Scientist: The target is dihydroneopterin aldolase from Methanopyrus kandleri: MKYFKRLSDRERAIFEAGITLGAIYHQFCGTPVSPGTAEEVAKCIERAALLQPCVIDARVEVDVSSEDTDNYGGYTEVSGRNLRVTIVTRCGEWEAVGKLEFIEELNYPLMWVEEIRRVEQ

The starting antibody Fv, numbered sequentially along each chain, is: VH: QVQLVQSGAEVKKPGASVKVSCKGSGYTFTSYLMHWVRQAPGQRLEWIGEIVTKNGDTKYNQKFKGRVTLTVDISASTAYMELSSLRSEDTAVYYCARLAPINDEDIWGQGTLVTVSS VL: DVVMTQSPLSLPVTPGEPASISCRSSQSLKTTKDFPRLNWYLQKPGQSPQLLIYGISNRASGVPDRFSGSGSGTDFTLKISRVEAEDVGVYYCMQNSYRPFTFGQGTKVEIK

Modelled complex:
């Protein structure tokens, strides 16, 4: 009698990966960031992702250069162009690896499921 | 600041059980898996198993299945490993470890020596 | 289980010289396309293991750039470009692509 009774563990791992990537993108894009703060911001995003159901691992990078901050304010924002995310979800014996990355040939910050695997034993 | 502190050394007789604790501090305990690894004197490291701290789900190295039980007490931020039917070859240092394979923030406990002798 | 085999098992070194440690897996660590999970650890005398390299080639935080990892498939290498006295200890490769996670035998690095 779970809210997820229509999903297999495999399907739920995929769902939780997707919703977490979407949440990260929409919650953190627009956050002020500089080369000096990018690592702390990235760690904060990782820790937020790790609070989510089924999330067991997270890696976030925010790529900010001095050219990105050569402007009046001396800072830029987290955006689809500078945000790279990898997350791992596990539900039961299933894991999914979700990715968010700007894809140059698409000119788009793409979210996808890179890998789905069974964790047996 | 982030650390895993394990319970003290144990001396046990063959056939007994041992329960090692591992208290995490300085981080959100339920955000990470906890792993257990042992090392017999002069031997390689050996993975015992893992527990999902959020829900208690476990995976064990088949070598130890039936003798090992991993548990957590979320309110105490503490993981436990219990090994039963001890044998002399179970003499080892037992480690808890917060391993994050795609994240470089591995944390290891200080180790707990368990000695099994007559 | 995936068997990890290290070579050499003992590596006496002179400070300032390069060192290289080999690790071979009994089966490919690639699970799909891009994510072999092969780590390197250093265990200094009397200490817990510490992570040096994760995902074959990524240096962990605070690890000097004289350490580098490489490899693919079943063959992996840890290199130390110039060994320092603080680098002594036992080096282990570990795979975490498949359960159970498995370690190599260890390579004891010590000063000649």
């Amino acid at each position: 009698m779970k809210y997820f009774k229509r999903l297999s563990d495999r399907e739920r791992a995929i769902f939780e990966a997707g919703i977490t990537l979407g949440a990260i993108y929409h919650q953190f894009c627009g956050t002020p960031v500089s080369p000096g703060t990018a690592e702390e911001v990235a760690k904060c995003i990782e820790r937020a992702a790790l609070l989510q159901p089924c999330v067991i691992d997270a890696r976030v990078e925010v790529d900010v250069s001095s050219e990105d901050t050569d402007n009046y304010g001396g800072y830029t924002e987290v955006s689809g162009r500078n945000l790279r995310v990898t997350i791992v979800t596990r539900c039961g014996e299933w894991e999914a690896v979700g990715k968010l990355e700007f894809i140059e040939e698409l000119n788009y910050p793409l979210m996808w499921v890179e890998e789905i695997r069974r964790v047996e034993q | 600041q982030v650390q895993l502190v394990q319970s003290g050394a144990e001396v046990k007789k063959p056939g007994a059980s041992v329960k090692v604790s591992c208290k995490g501090s300085g981080y959100t305990f339920t955000s990470y898996l906890m792993h257990w690894v042992r090392q017999a004197p002069g031997q390689r490291l050996e993975w015992i198993g893992e527990i999902v701290t959020k829900n208690g789900d476990t995976k064990y190295n088949q070598k130890f299945k039936g003798r090992v039980t991993l548990t957590v007490d979320i309110s105490a931020s503490t993981a436990y490993m219990e090994l039963s039917s001890l044998r002399s070859e179970d003499t080892a240092v037992y480690y808890c470890a917060r391993l994050a394979p795609i994240n470089d923030e591995d944390i290891w406990g200080q180790g707990t020596l368990v000695t099994v002798s007559s | 289980d995936v068997v990890m085999t290290q070579s050499p098992l003992s590596l006496p070194v002179t400070p300032g010289e390069p060192a290289s440690i080999s690790c071979r897996s009994s089966q490919s660590l690639k699970t799909t396309k891009d994510f072999p999970r092969l780590n390197w650890y250093l265990q200094k005398p009397g200490q817990s293991p510490q992570l040096l390299i994760y995902g074959i080639s990524n240096r962990a935080s605070g690890v000097p750039d004289r350490f580098s990892g490489s490899g693919s498939g079943t063959d992996f290498t840890l290199k130390i470009s110039r060994v320092e006295a603080e680098d002594v200890g036992v080096y282990y490769c570990m795979q975490n692509s498949y359960r159970p996670f498995t370690f190599g035998q260890g390579t004891k690095v010590e000063i000649k």

All structures and binding outcomes here are computed, not measured.

What happens with VH Tyr32→Trp, Val52→Gln and Glu105→Trp, plus VL Ser97→Asp?

Colleague: That variant is predicted to bind far more weakly than the start, which remains the incumbent. Originally, VH Tyr32 rests against target Leu50 and VH Glu105 forms a salt bridge with target Lys43. The variant cannot be placed reliably, so its contacts cannot single out a cause.

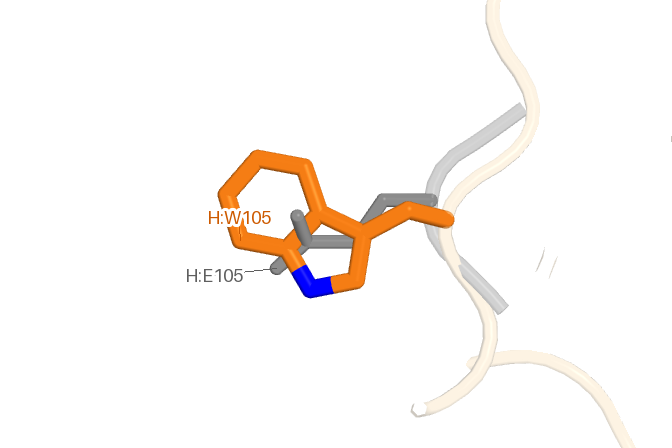
VH Glu105→Trp, with the old binder overlaid on the new pose, has the old side chain in gray and the new in orange, with blue reserved for target residues. Throughout, dashed lines are the polar contacts of just the one model drawn; the text goes by what most predictions agree on, which may be fewer bonds.

Scientist: What about VL Arg99→Phe, in CDR-L3?

Colleague: Binding is predicted to be weaker, so the incumbent stays. The arginine sits near two like charges, target Arg90 and Arg117, but pairs with target Glu95. Phenylalanine retains only the packing on target Val119. The salt bridge may outweigh the repulsion in this background.

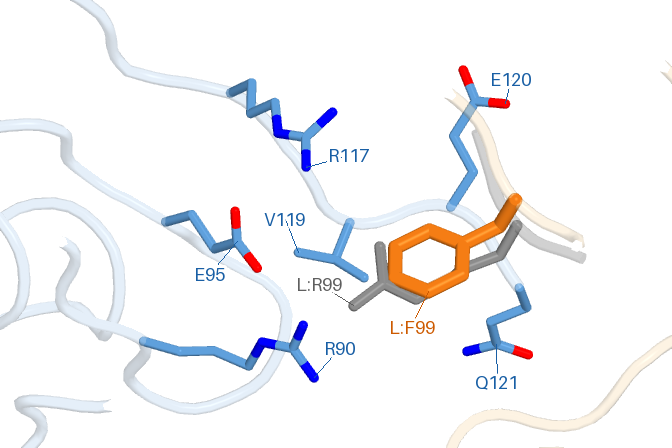
VL Arg99→Phe is shown with target Arg90, Glu95, Arg117 and Val119.

Scientist: And VL Arg99→Phe together with VL Thr31→Tyr, VL Ser97→Leu and VH Val52→Ile?

Colleague: This combination is predicted to bind more tightly and becomes the incumbent. In CDR-L1, VL Tyr31 lies across target Val97, Glu115 and Arg117, whereas threonine only grazes the glutamate. VH Ile52 packs against target Arg90, and the VL Leu97 backbone hydrogen-bonds to target Arg117. Fuller packing probably helps, though the gain belongs to all four mutations together.

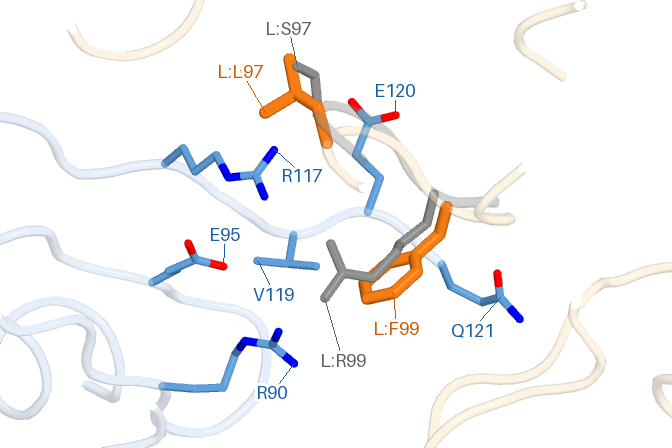
VL Arg99→Phe and Ser97→Leu appear with target Arg90, Glu95, Arg117 and Val119.

Scientist: How do VH Asn103→His, in CDR-H3, and VL Tyr31→Val fare?

Colleague: The variant is predicted to bind more weakly and is dropped. Histidine keeps asparagine's hydrogen bonds to target Glu46 and the Ala58 backbone but loses the one to target Lys43. Of tyrosine's three partners, the shorter valine reaches only target Glu115. Either loss could matter.

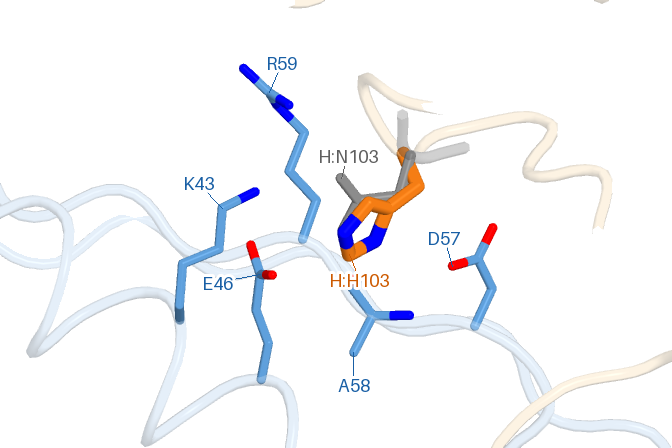
VH Asn103→His is drawn with target Lys43, Glu46 and Ala58.

Scientist: What of VH Glu105→Asp with VL Tyr31→Leu?

Colleague: Predicted binding is about the same, and neither is kept. Aspartate gives up the salt bridge to target Lys43 but also escapes the like charge of target Glu46, perhaps an even trade. Leucine still covers target Glu115 and Arg117.

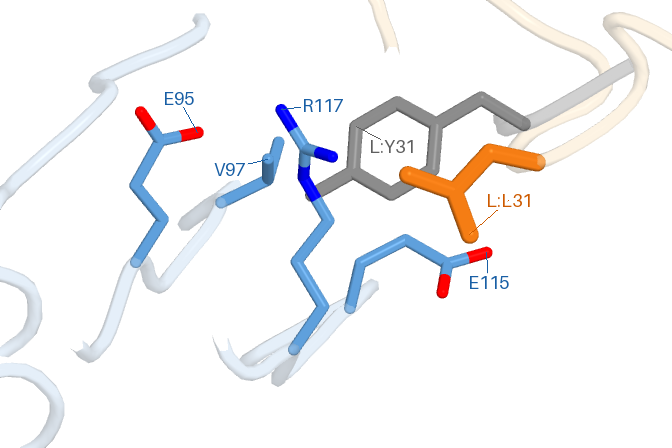
VL Tyr31→Leu is shown with target Val97, Glu115 and Arg117.

Scientist: And VH Ala100→Gly with VL Tyr31→Phe?

Colleague: The prediction is essentially unchanged, so the incumbent stands. Glycine, like alanine, only brushes target Asp57. Phenylalanine covers the same three target residues as tyrosine, suggesting that the hydroxyl is dispensable.

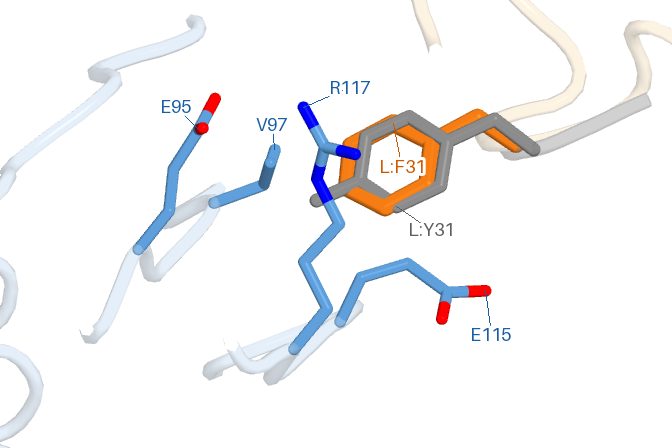
VL Tyr31→Phe appears with target Val97, Glu115 and Arg117.

Scientist: The next step is VH Asp104→Lys, in CDR-H3. What does it do?

Colleague: It gives weaker predicted binding, so aspartate stays. The salt bridge to target Lys43 disappears, and the new lysine finds no lasting partner. Nearby, VH Ile102 loses its backbone hydrogen bond to target Asp57. A positive charge facing a target lysine plausibly unsettles the loop.

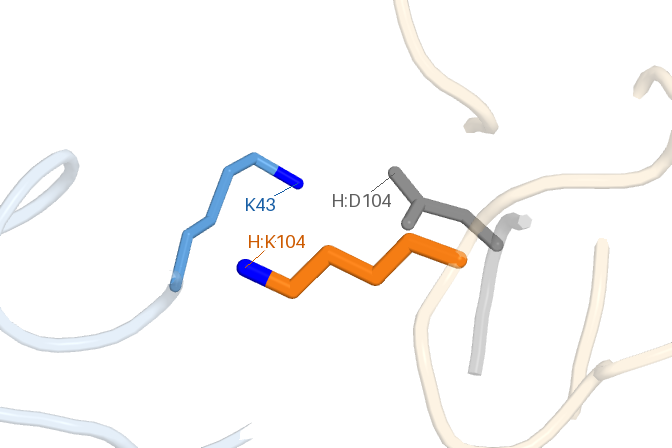
VH Asp104→Lys is drawn with target Lys43.

Scientist: How about VH Ala100→Ser, in the same loop?

Colleague: This design is predicted to bind slightly more tightly and takes over as incumbent. Serine's hydroxyl turns a glancing contact with target Asp57 into a hydrogen bond, which probably explains the small gain.

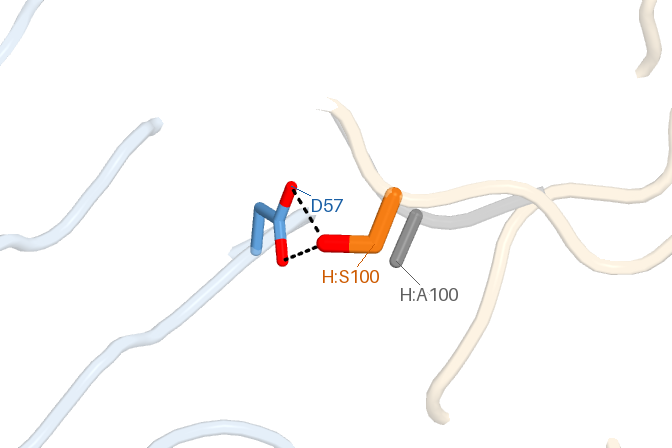
VH Ala100→Ser is shown with target Asp57.

Scientist: What follows from VL Lys33→Ser in CDR-L1 and VL Ile56→Ala in CDR-L2?

Colleague: Tighter binding is predicted, and both carry forward. VL residue 33 hydrogen-bonds to target Glu114 through its backbone either way, and VL residue 56 has no stable target contact before or after. The contacts do not explain this gain.

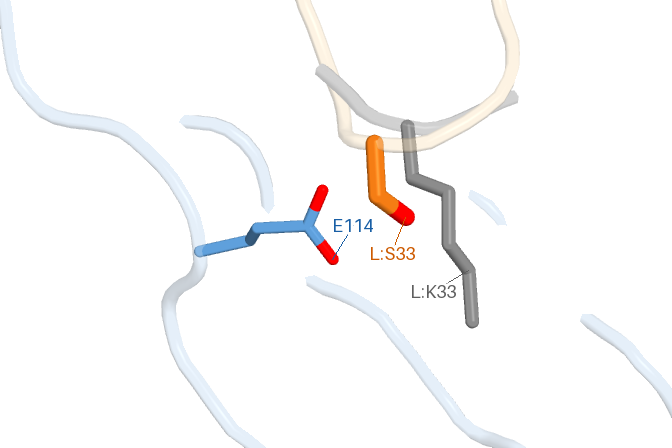
VL Lys33→Ser appears with target Glu114.

Scientist: And VH Lys54→Met, Ile102→Arg and Asn103→Tyr, with VL Phe35→Arg?

Colleague: That set is predicted to bind far more weakly and is discarded. In the incumbent, VH Lys54 hydrogen-bonds to the target backbone at Leu50, Gln52 and Val55. VH Ile102 nestles against target strand residues Asp57, Ala58, Arg59, Thr86 and Val88, and VL Phe35 leans on target Arg59. New bulk and charge may disrupt this fit, but no dependable pose shows how.

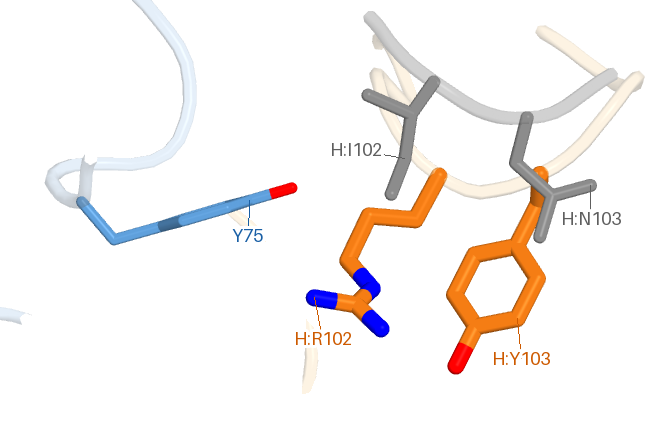
VH Ile102→Arg and Asn103→Tyr are shown with target Tyr75, the old binder overlaid on the new pose.

Scientist: What about VH Ser31→Val with VL Tyr31→Ile, Thr32→Lys and Ser33→Lys?

Colleague: Predicted binding is much weaker, leaving the incumbent in place. VH Val31 adds contact with target Leu51, and VL Lys32 gains a salt bridge to target Glu115. However, VL positions 31 and 32 both lose target Val97, VL Ile31 misses target Arg117, and VH Ile102 loses its backbone bond to target Asp57. Those losses may dominate, though no mutation is isolated.

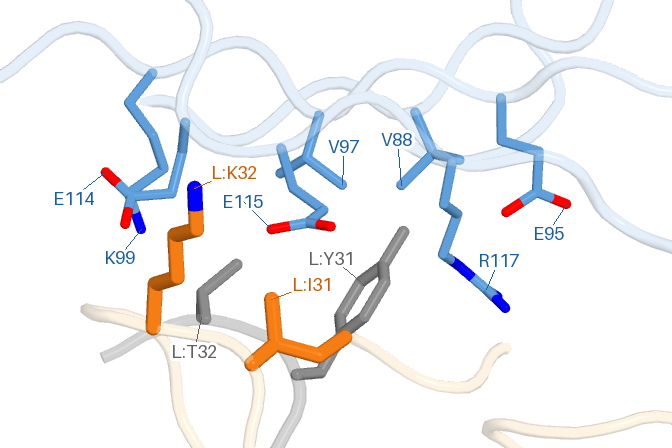
VL Tyr31→Ile and Thr32→Lys appear with target Val97, Glu114, Glu115 and Arg117.

Scientist: How does VH Glu105→Gln compare?

Colleague: It is predicted to bind about equally well and is not adopted. Glutamine surrenders salt bridges to Lys43 and Arg47 on the target helix, but replaces repulsion from target Glu46 with a hydrogen bond. The effects seem to cancel.

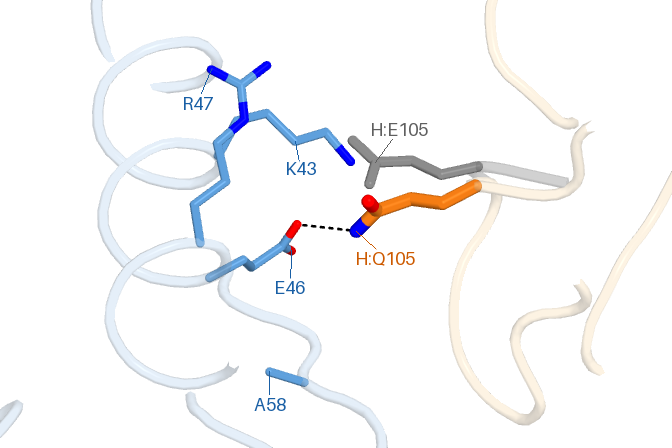
VH Glu105→Gln is drawn with target Lys43, Glu46 and Arg47.

Scientist: And VH Asn103→Thr with VL Phe99→Arg?

Colleague: Predicted binding hardly moves, and the incumbent stays. Threonine exchanges asparagine's hydrogen bonds for packing on target Arg59. Arginine loses phenylalanine's packing on target Arg90, Val119 and Gln121 and sits near like charges. The contacts leave it unclear why this costs so little.

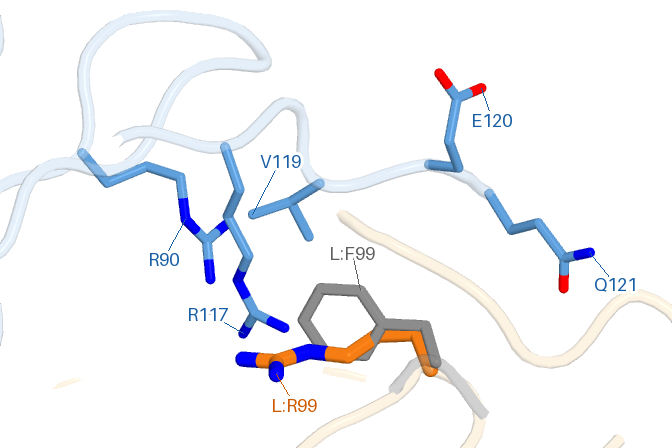
VL Phe99→Arg is shown with target Arg90, Arg117, Val119 and Gln121.

Scientist: What does VH Asn103→Ser do alone?

Colleague: The variant is predicted to bind more weakly, so asparagine remains. Serine bonds to target Asp57 instead of Lys43, Glu46 and Ala58, while VH Ser100 loses its own bond to that aspartate. Since threonine also forgoes asparagine's bonds, competition for target Asp57 may contribute, although the second mutation in that step clouds the comparison.

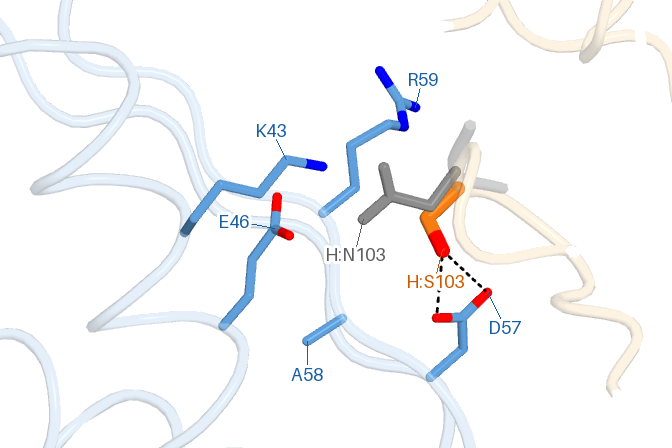
VH Asn103→Ser appears with target Lys43, Glu46, Asp57 and Ala58.

Scientist: And VH Ser31→Lys, Lys54→Ser, Ile102→Arg and Asn103→Trp?

Colleague: Far weaker binding is predicted, and none is kept. These mutations replace residues that engage target Leu50 and the strand around target Ala58. Crowding by arginine and tryptophan is plausible, but the pose is too uncertain to assign a cause.

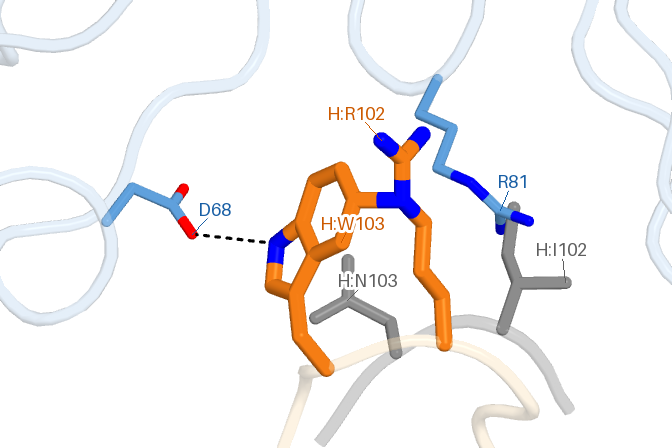
VH Ile102→Arg and Asn103→Trp are shown with target Asp68 and Arg81, the old binder overlaid on the new pose.

Scientist: Which design is best overall?

Colleague: The incumbent from step nine, which is predicted to bind far more tightly than the start, with a confidently modelled interface. It carries VH Val52→Ile and Ala100→Ser, plus VL Thr31→Tyr, Lys33→Ser, Ile56→Ala, Ser97→Leu and Arg99→Phe.

Its sequence is: VH: QVQLVQSGAEVKKPGASVKVSCKGSGYTFTSYLMHWVRQAPGQRLEWIGEIITKNGDTKYNQKFKGRVTLTVDISASTAYMELSSLRSEDTAVYYCARLSPINDEDIWGQGTLVTVSS VL: DVVMTQSPLSLPVTPGEPASISCRSSQSLKYTSDFPRLNWYLQKPGQSPQLLIYGASNRASGVPDRFSGSGSGTDFTLKISRVEAEDVGVYYCMQNLYFPFTFGQGTKVEIK

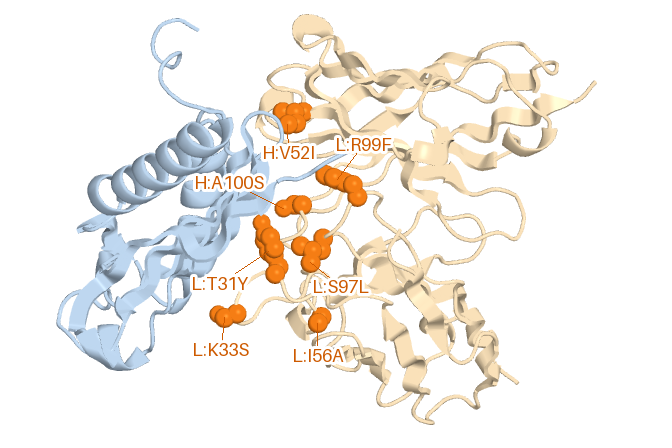
The whole complex shows the target in pale blue and the binder in pale orange, with side chains that differ from the start as orange spheres.

Scientist: So what does this target want from a binder?

Colleague: In VH, the predictions favor a small hydrogen-bond donor at 100 for target Asp57, asparagine at 103, with threonine a possible alternative, and an acid at 104 for target Lys43. VH 105 accepts glutamate, glutamine or apparently aspartate. Hydrophobic VH Ile102 and backbone-binding VH Lys54 look like anchors, though neither is varied alone.

In VL, they favor an aromatic residue or leucine at 31, reaching target Arg117, and the pairing of small residues at 33 and 56. The choice at VL 99 depends on the accompanying mutations.

They disfavor a positive charge at VH 104, serine at VH 103, and combinations that put bulky residues at VH 102 and 103 or valine or isoleucine at VL 31.